The target is a KTSC domain-containing protein from Winslowiella.

Target sequence: MKRRSVNSSKIHTVAYDMENKLLEIEFQQRDIYRYQQVPLTVFHLLMAAESKGQFFAENIRHHYPANRIG

Starting binder sequence: MSEIRLSESARRYAREVVDELLEHLPENAEEVLRSASREERVRKVIFVLGGDYSISEEELERLLSELGNPRLARRFEAFARAVLEELRRRQ

All structures and binding effects described here are computed predictions, not measurements.

Relative to the starting design, the first reference, R5P+V42A+N69S+R75M seems to disfavor complex formation in the model. Only Arg75, in binder helix 5, has a steady contact to lose: it packs against target Phe55, whereas methionine just grazes Leu45. Binder Glu66 also leaves target Pro39. These losses may explain the decline, though the other mutations could affect the fold.

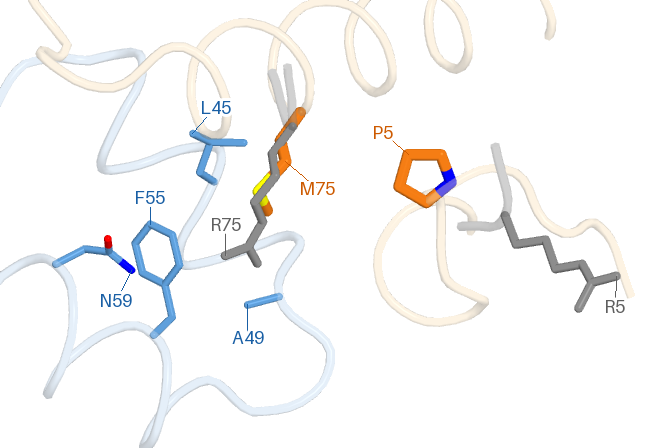
R75M and R5P with target Leu45, Ala49, Phe55 and Asn59; old side chains are gray, new ones orange and target residues blue. Here and below, any dashes link polar atoms that lie close in one sampled model; the description keeps to bonds found in a majority of the models.

R62S+L67V+L72V+R75F makes predicted binding much weaker. The shorter valines give up the packing of binder Leu67 (helix 4) on target Thr41 and most of that of Leu72 (helix 5) on Leu45. Binder Phe75 trades target Phe55 for Leu45 and Ala48, while binder Phe79 loses Ala48. New helix 4 contacts with target Leu40 and Thr41 apparently cannot compensate.

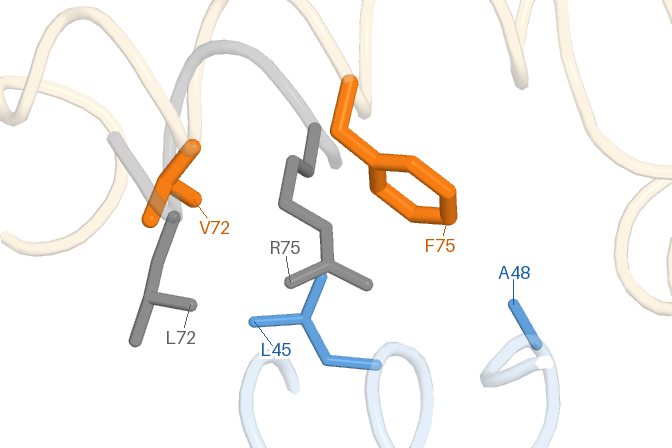
R75F and L72V with target Leu45 and Ala48, the old binder overlaid on the new pose.

R62F+L67T+R71D+F76Q is expected to weaken binding greatly, and no reliable complex emerges. In the reference, binder Leu67 and Phe76 (helix 5) together cover target Thr41, His44 and Leu45. Polar replacements plausibly suit this largely nonpolar patch poorly, although neither is tested alone.

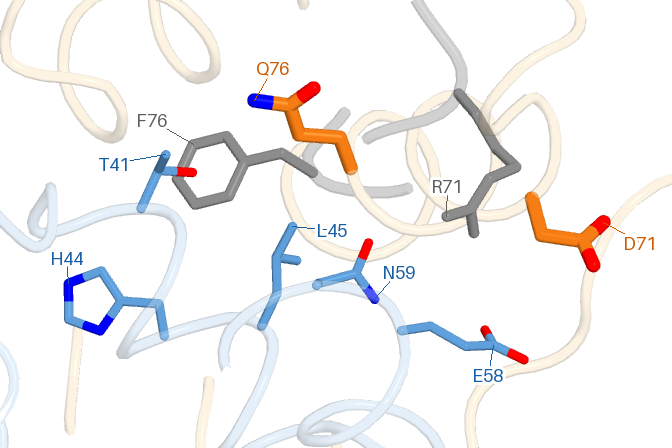
F76Q and R71D with target Thr41, His44, Leu45, Glu58 and Asn59.

Against the reference, S9T+Y13R seems to strongly disfavor the modelled complex, leaving its arrangement uncertain. Both sites lie in binder helix 1. Ser9 hydrogen-bonds to target Lys52 and the Ala49 backbone, while Tyr13 hydrogen-bonds to His44 and packs on His44, Met47 and Ala48. A flexible, charged arginine is probably a poor substitute for that ring.

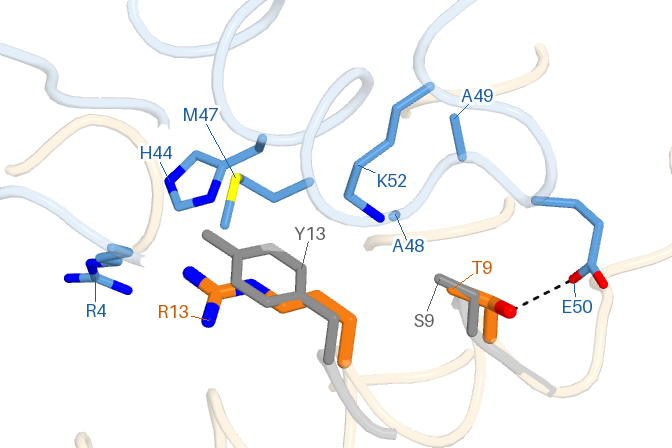
Y13R and S9T with target residues including His44, Met47, Ala48, Ala49 and Lys52.

L49Y+R71K makes computed binding weaker. Leu49, in binder helix 3, packs on target His44 and hydrogen-bonds to it through its backbone. Tyrosine keeps the packing and bonds to target Arg4 instead, while binder Lys71 loses arginine's faint contact with target Glu58 and Asn59. The new hydrogen bond may not repay what is lost.

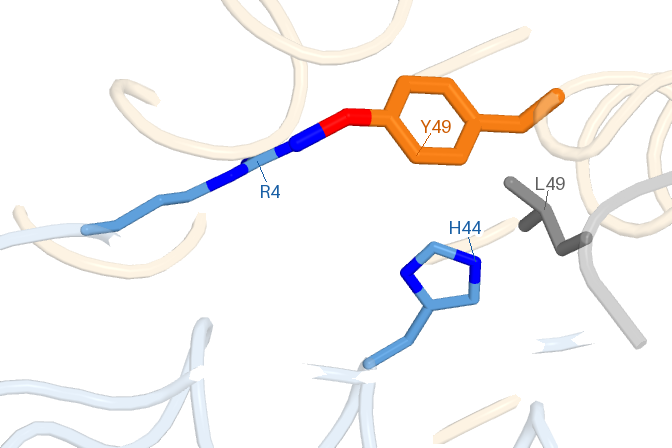
L49Y with target Arg4 and His44, the old binder overlaid on the new pose.

E20S+E66I is expected to leave binding about as is. In binder helix 4, isoleucine keeps Glu66's packing on target Pro39 but cannot form its salt bridge with Lys21. Binder Ser20 loses only marginal contacts, and Glu16 gains a salt bridge with target Arg4. The two charge pairs may offset each other, or neither may matter much.

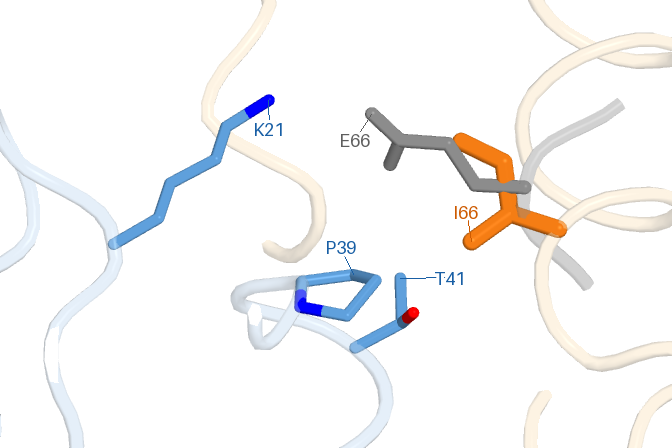
E66I with target Lys21, Pro39 and Thr41.

Compared with the reference, S35G+G50A seems to favor the predicted complex, and this variant becomes the reference. Binder loop position 35 makes no steady target contact. Ala50, in helix 3, brushes target Leu40 and Thr41 as glycine does, and binder Leu63 now packs on Thr41. The contacts explain little, though alanine may steady the helix.

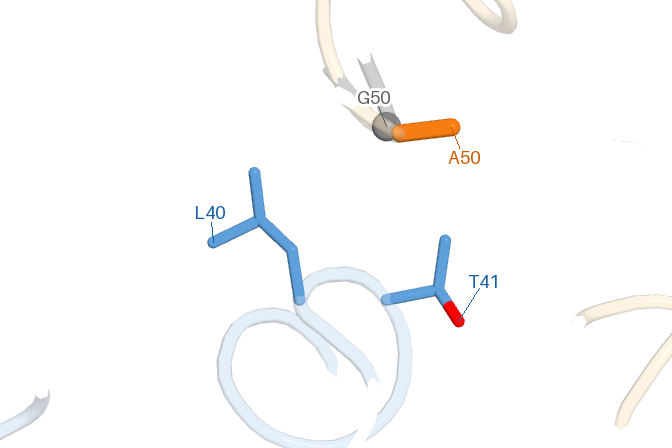
G50A with target Leu40 and Thr41.

A10S+L49Q+R75I+F76L makes predicted binding far weaker, with no dependable placement of the binder. In the reference, Ala10 of binder helix 1 sits against target Ala48, their backbones hydrogen-bonded, while binder Leu49 and Phe76 both pack on His44. Added polarity at positions 10 and 49 could disturb these close fits, but no single mutation can be blamed.

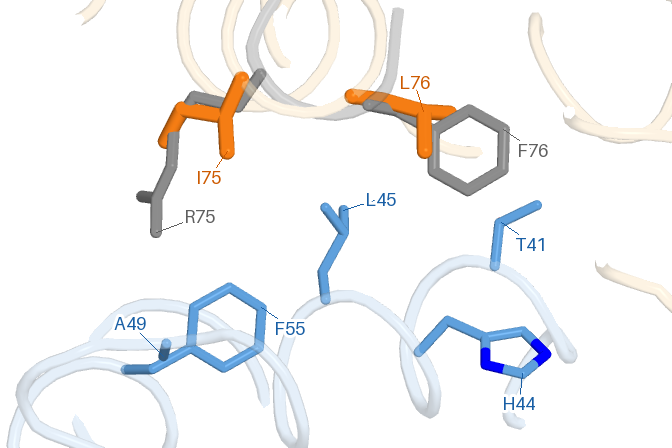
F76L and R75I with target Thr41, His44, Leu45, Ala49 and Phe55.

Y13S+E66F is expected to weaken binding sharply, and the model cannot settle on a complex. Serine retains a hydroxyl but lacks the reach and surface that binder Tyr13 offers target His44, Met47 and Ala48. Since position 66 tolerates isoleucine, the missing ring is the likelier cause, though phenylalanine could crowd target Pro39.

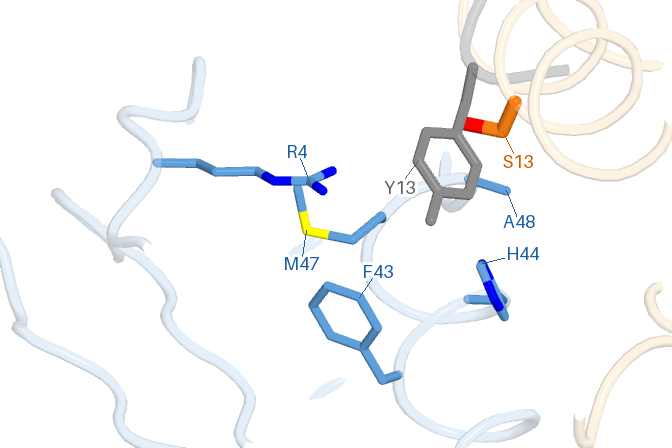
Y13S with target Arg4, Phe43, His44, Met47 and Ala48.

Relative to the reference, A50S+R75I seems to leave the modelled association essentially unaffected. Binder Ser50 skims target Leu40 and Thr41 just as alanine does. Binder Arg75 only grazes target Leu45, Ala49 and Phe55 in this reference, and isoleucine packs on Leu45 instead. R75I alone therefore probably does not explain the earlier loss in which it takes part.

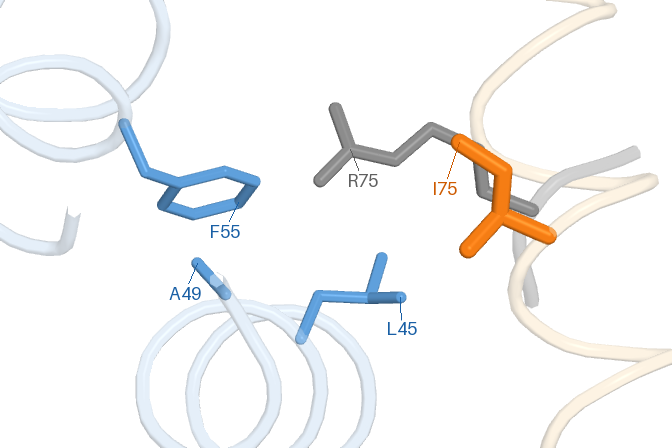
R75I with target Leu45, Ala49 and Phe55.

S9F+L49F+E59Q+R75V makes computed binding much weaker and yields no trustworthy complex. Phenylalanine cannot make binder Ser9's hydrogen bonds to the backbone of target Ala48 and Ala49. Rigid rings there and at binder position 49, beside target His44, may be hard to accommodate. Binder positions 59 and 75 have little contact to lose.

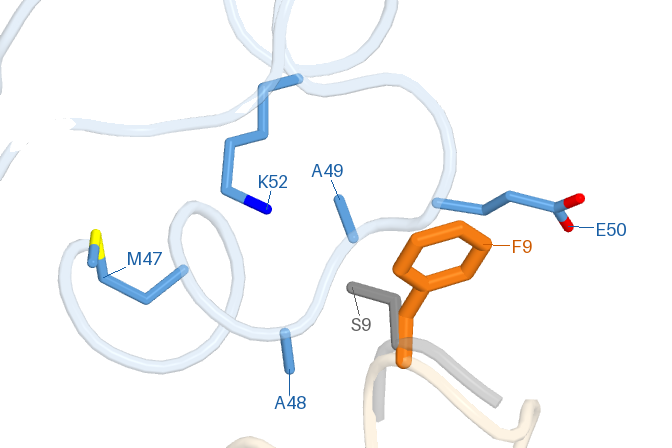
S9F with target Met47, Ala48, Ala49, Glu50 and Lys52.

Y13I+E20Q+E66L+L72Y is expected to weaken binding severely, leaving the binding mode unresolved. Isoleucine offers target His44 neither the flat ring nor the hydrogen bond of binder Tyr13. Binder Glu20 also loses the charge that pairs with target Arg4, and position 72 gains bulk beside target Asn59, so several causes are possible.

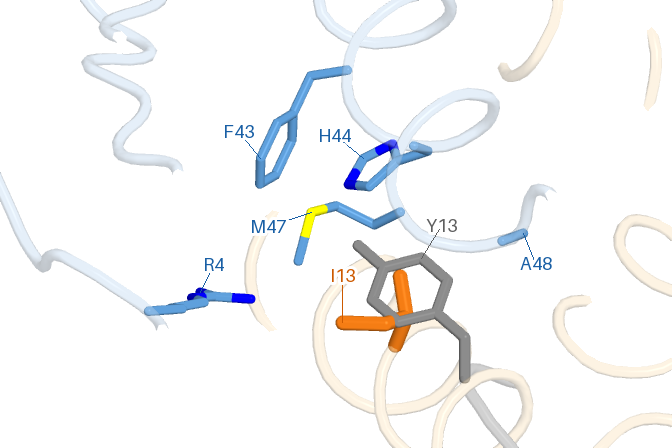
Y13I with target Arg4, Phe43, His44, Met47 and Ala48.

Against the reference, Y13H+L49E+E59S+R75K seems to strongly disfavor the predicted complex. Binder His13 preserves tyrosine's hydrogen bond and packing partners, but Glu49 loses target His44, only brushing Met18 and Leu40, and the binder shifts. This points toward the charge replacing Leu49, without showing that histidine is harmless.

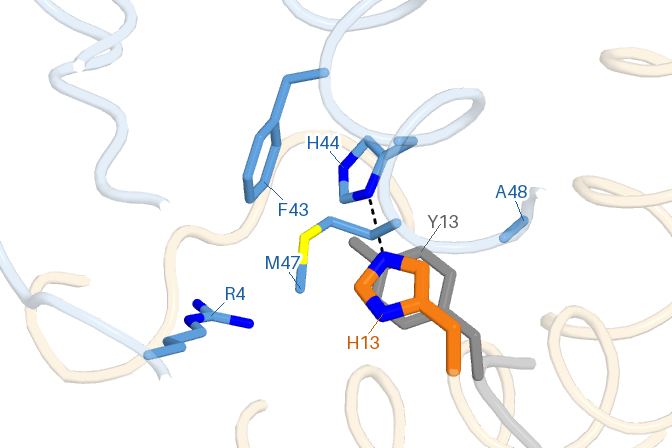
Y13H with target Arg4, Phe43, His44, Met47 and Ala48.

S9M+F76L makes predicted binding stronger and is carried forward as the reference. Binder Met9 exchanges serine's hydrogen bonds for light contact with target Met47, Ala48, Ala49 and Lys52. Leu76 keeps target Thr41 and Leu45 but releases His44. Binder Ala10 and Leu49 lose their backbone hydrogen bonds, and Leu63 leaves Thr41. The contacts do not explain the gain, but suggest that neither Ser9 nor an aromatic at 76 is essential.

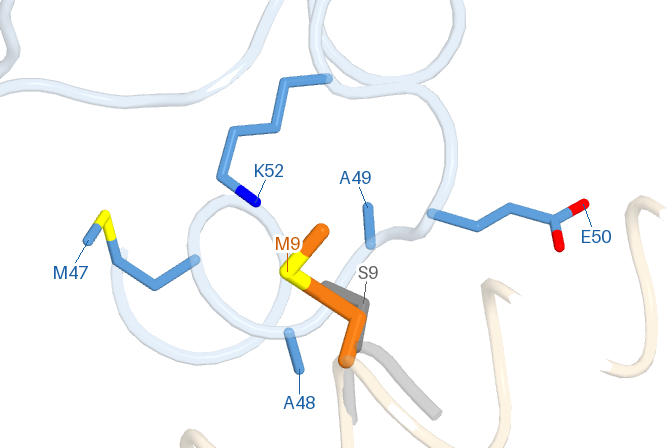
S9M with target Met47, Ala48, Ala49, Glu50 and Lys52.

S2P+A10G+R75M+L76A is expected to weaken binding substantially. Binder Ala76 hardly reaches target Thr41 and Leu45, on which leucine packs. Binder Met75 retains target Phe55 and, along with Phe79, picks up Leu45, apparently without making up the loss. Gly10 still grazes target Ala48 but may loosen helix 1.

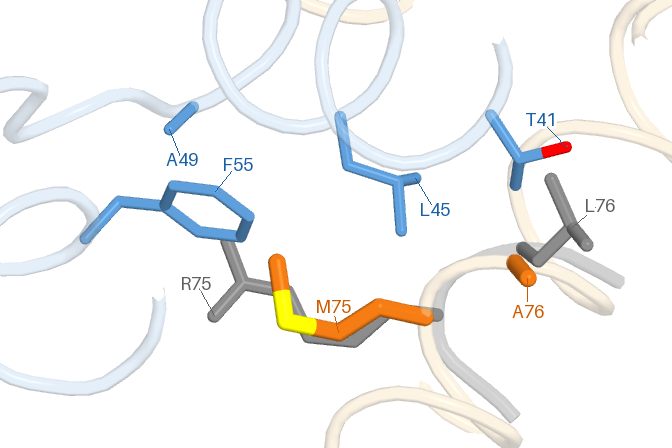
R75M and L76A with target Thr41, Leu45, Ala49 and Phe55.

Relative to the reference, M1G+Y53E seems to leave computed complex formation about unchanged. Both binder positions lie in loops and make no steady target contact before or after, which fits the lack of effect.

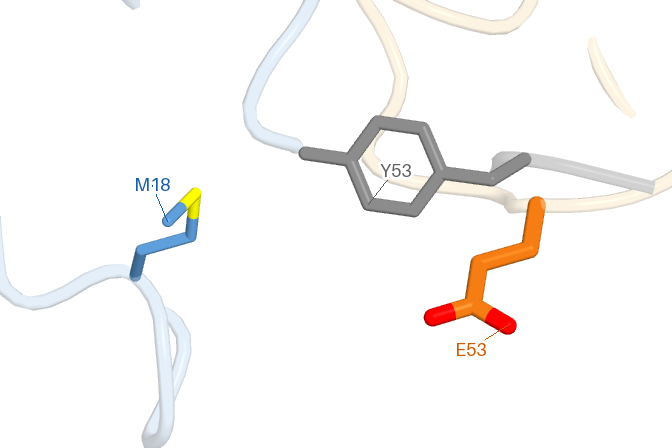
Y53E with target Met18.

S7G+E8R+A29V+S56E makes predicted binding stronger and becomes the reference. Binder Gly7 and Arg8, at the start of helix 1, gain backbone hydrogen bonds to target Glu50 where their predecessors have no steady contact. Met9 also bonds to Glu50, and Ala10 regains its backbone bond to target Ala48. Glu50 plausibly caps the helix's exposed amide groups, and replacing Glu8 may relieve repulsion. Binder Val29 and Glu56 make no steady target contact, but no mutation is isolated.

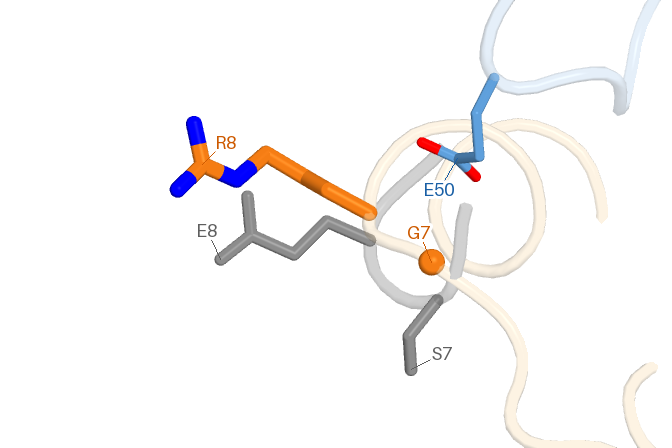
S7G and E8R with target Glu50.

This last variant is the best overall, with a confidently modelled interface and predicted binding far better than the starting design's. It carries S7G+E8R+S9M+A29V+S35G+G50A+S56E+F76L.

Final binder sequence: MSEIRLGRMARRYAREVVDELLEHLPENVEEVLRGASREERVRKVIFVLAGDYSIEEEELERLLSELGNPRLARRLEAFARAVLEELRRRQ

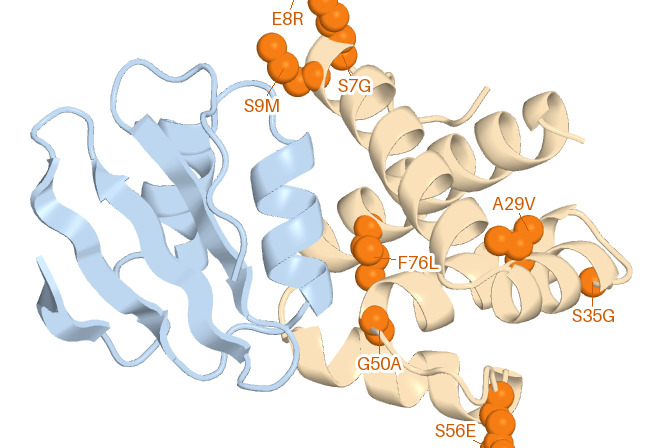
The whole final complex, target pale blue and binder pale orange, with side chains that differ from the start as orange spheres.

The predictions favor a binder that covers the target's helical face from Thr41 to Ala48 and presents the start of a helix to Glu50. Binder positions 7 to 10 reach Glu50 through their backbone, with Gly-Arg-Met-Ala the best combination seen and Ala10 fitting closely against target Ala48. Target His44 is best served by binder Tyr13, which also covers Met47 and Ala48, and by Leu49. Every variant replacing either fares worse, though always alongside other mutations.

In binder helix 5, the predictions favor a sizeable hydrophobic residue at 76 against target Thr41 and Leu45, Phe79 against Ala48, and Leu72 and Arg75 against Phe55, although isoleucine is tolerated at 75. Binder Glu16 adds a salt bridge to target Arg4, while the one from Glu66 appears dispensable. The changes to avoid, judging from combined mutations, are a small or polar residue at 76, a polar or aromatic one at 49, shortening Leu67 and Leu72, and losing the tyrosine at 13.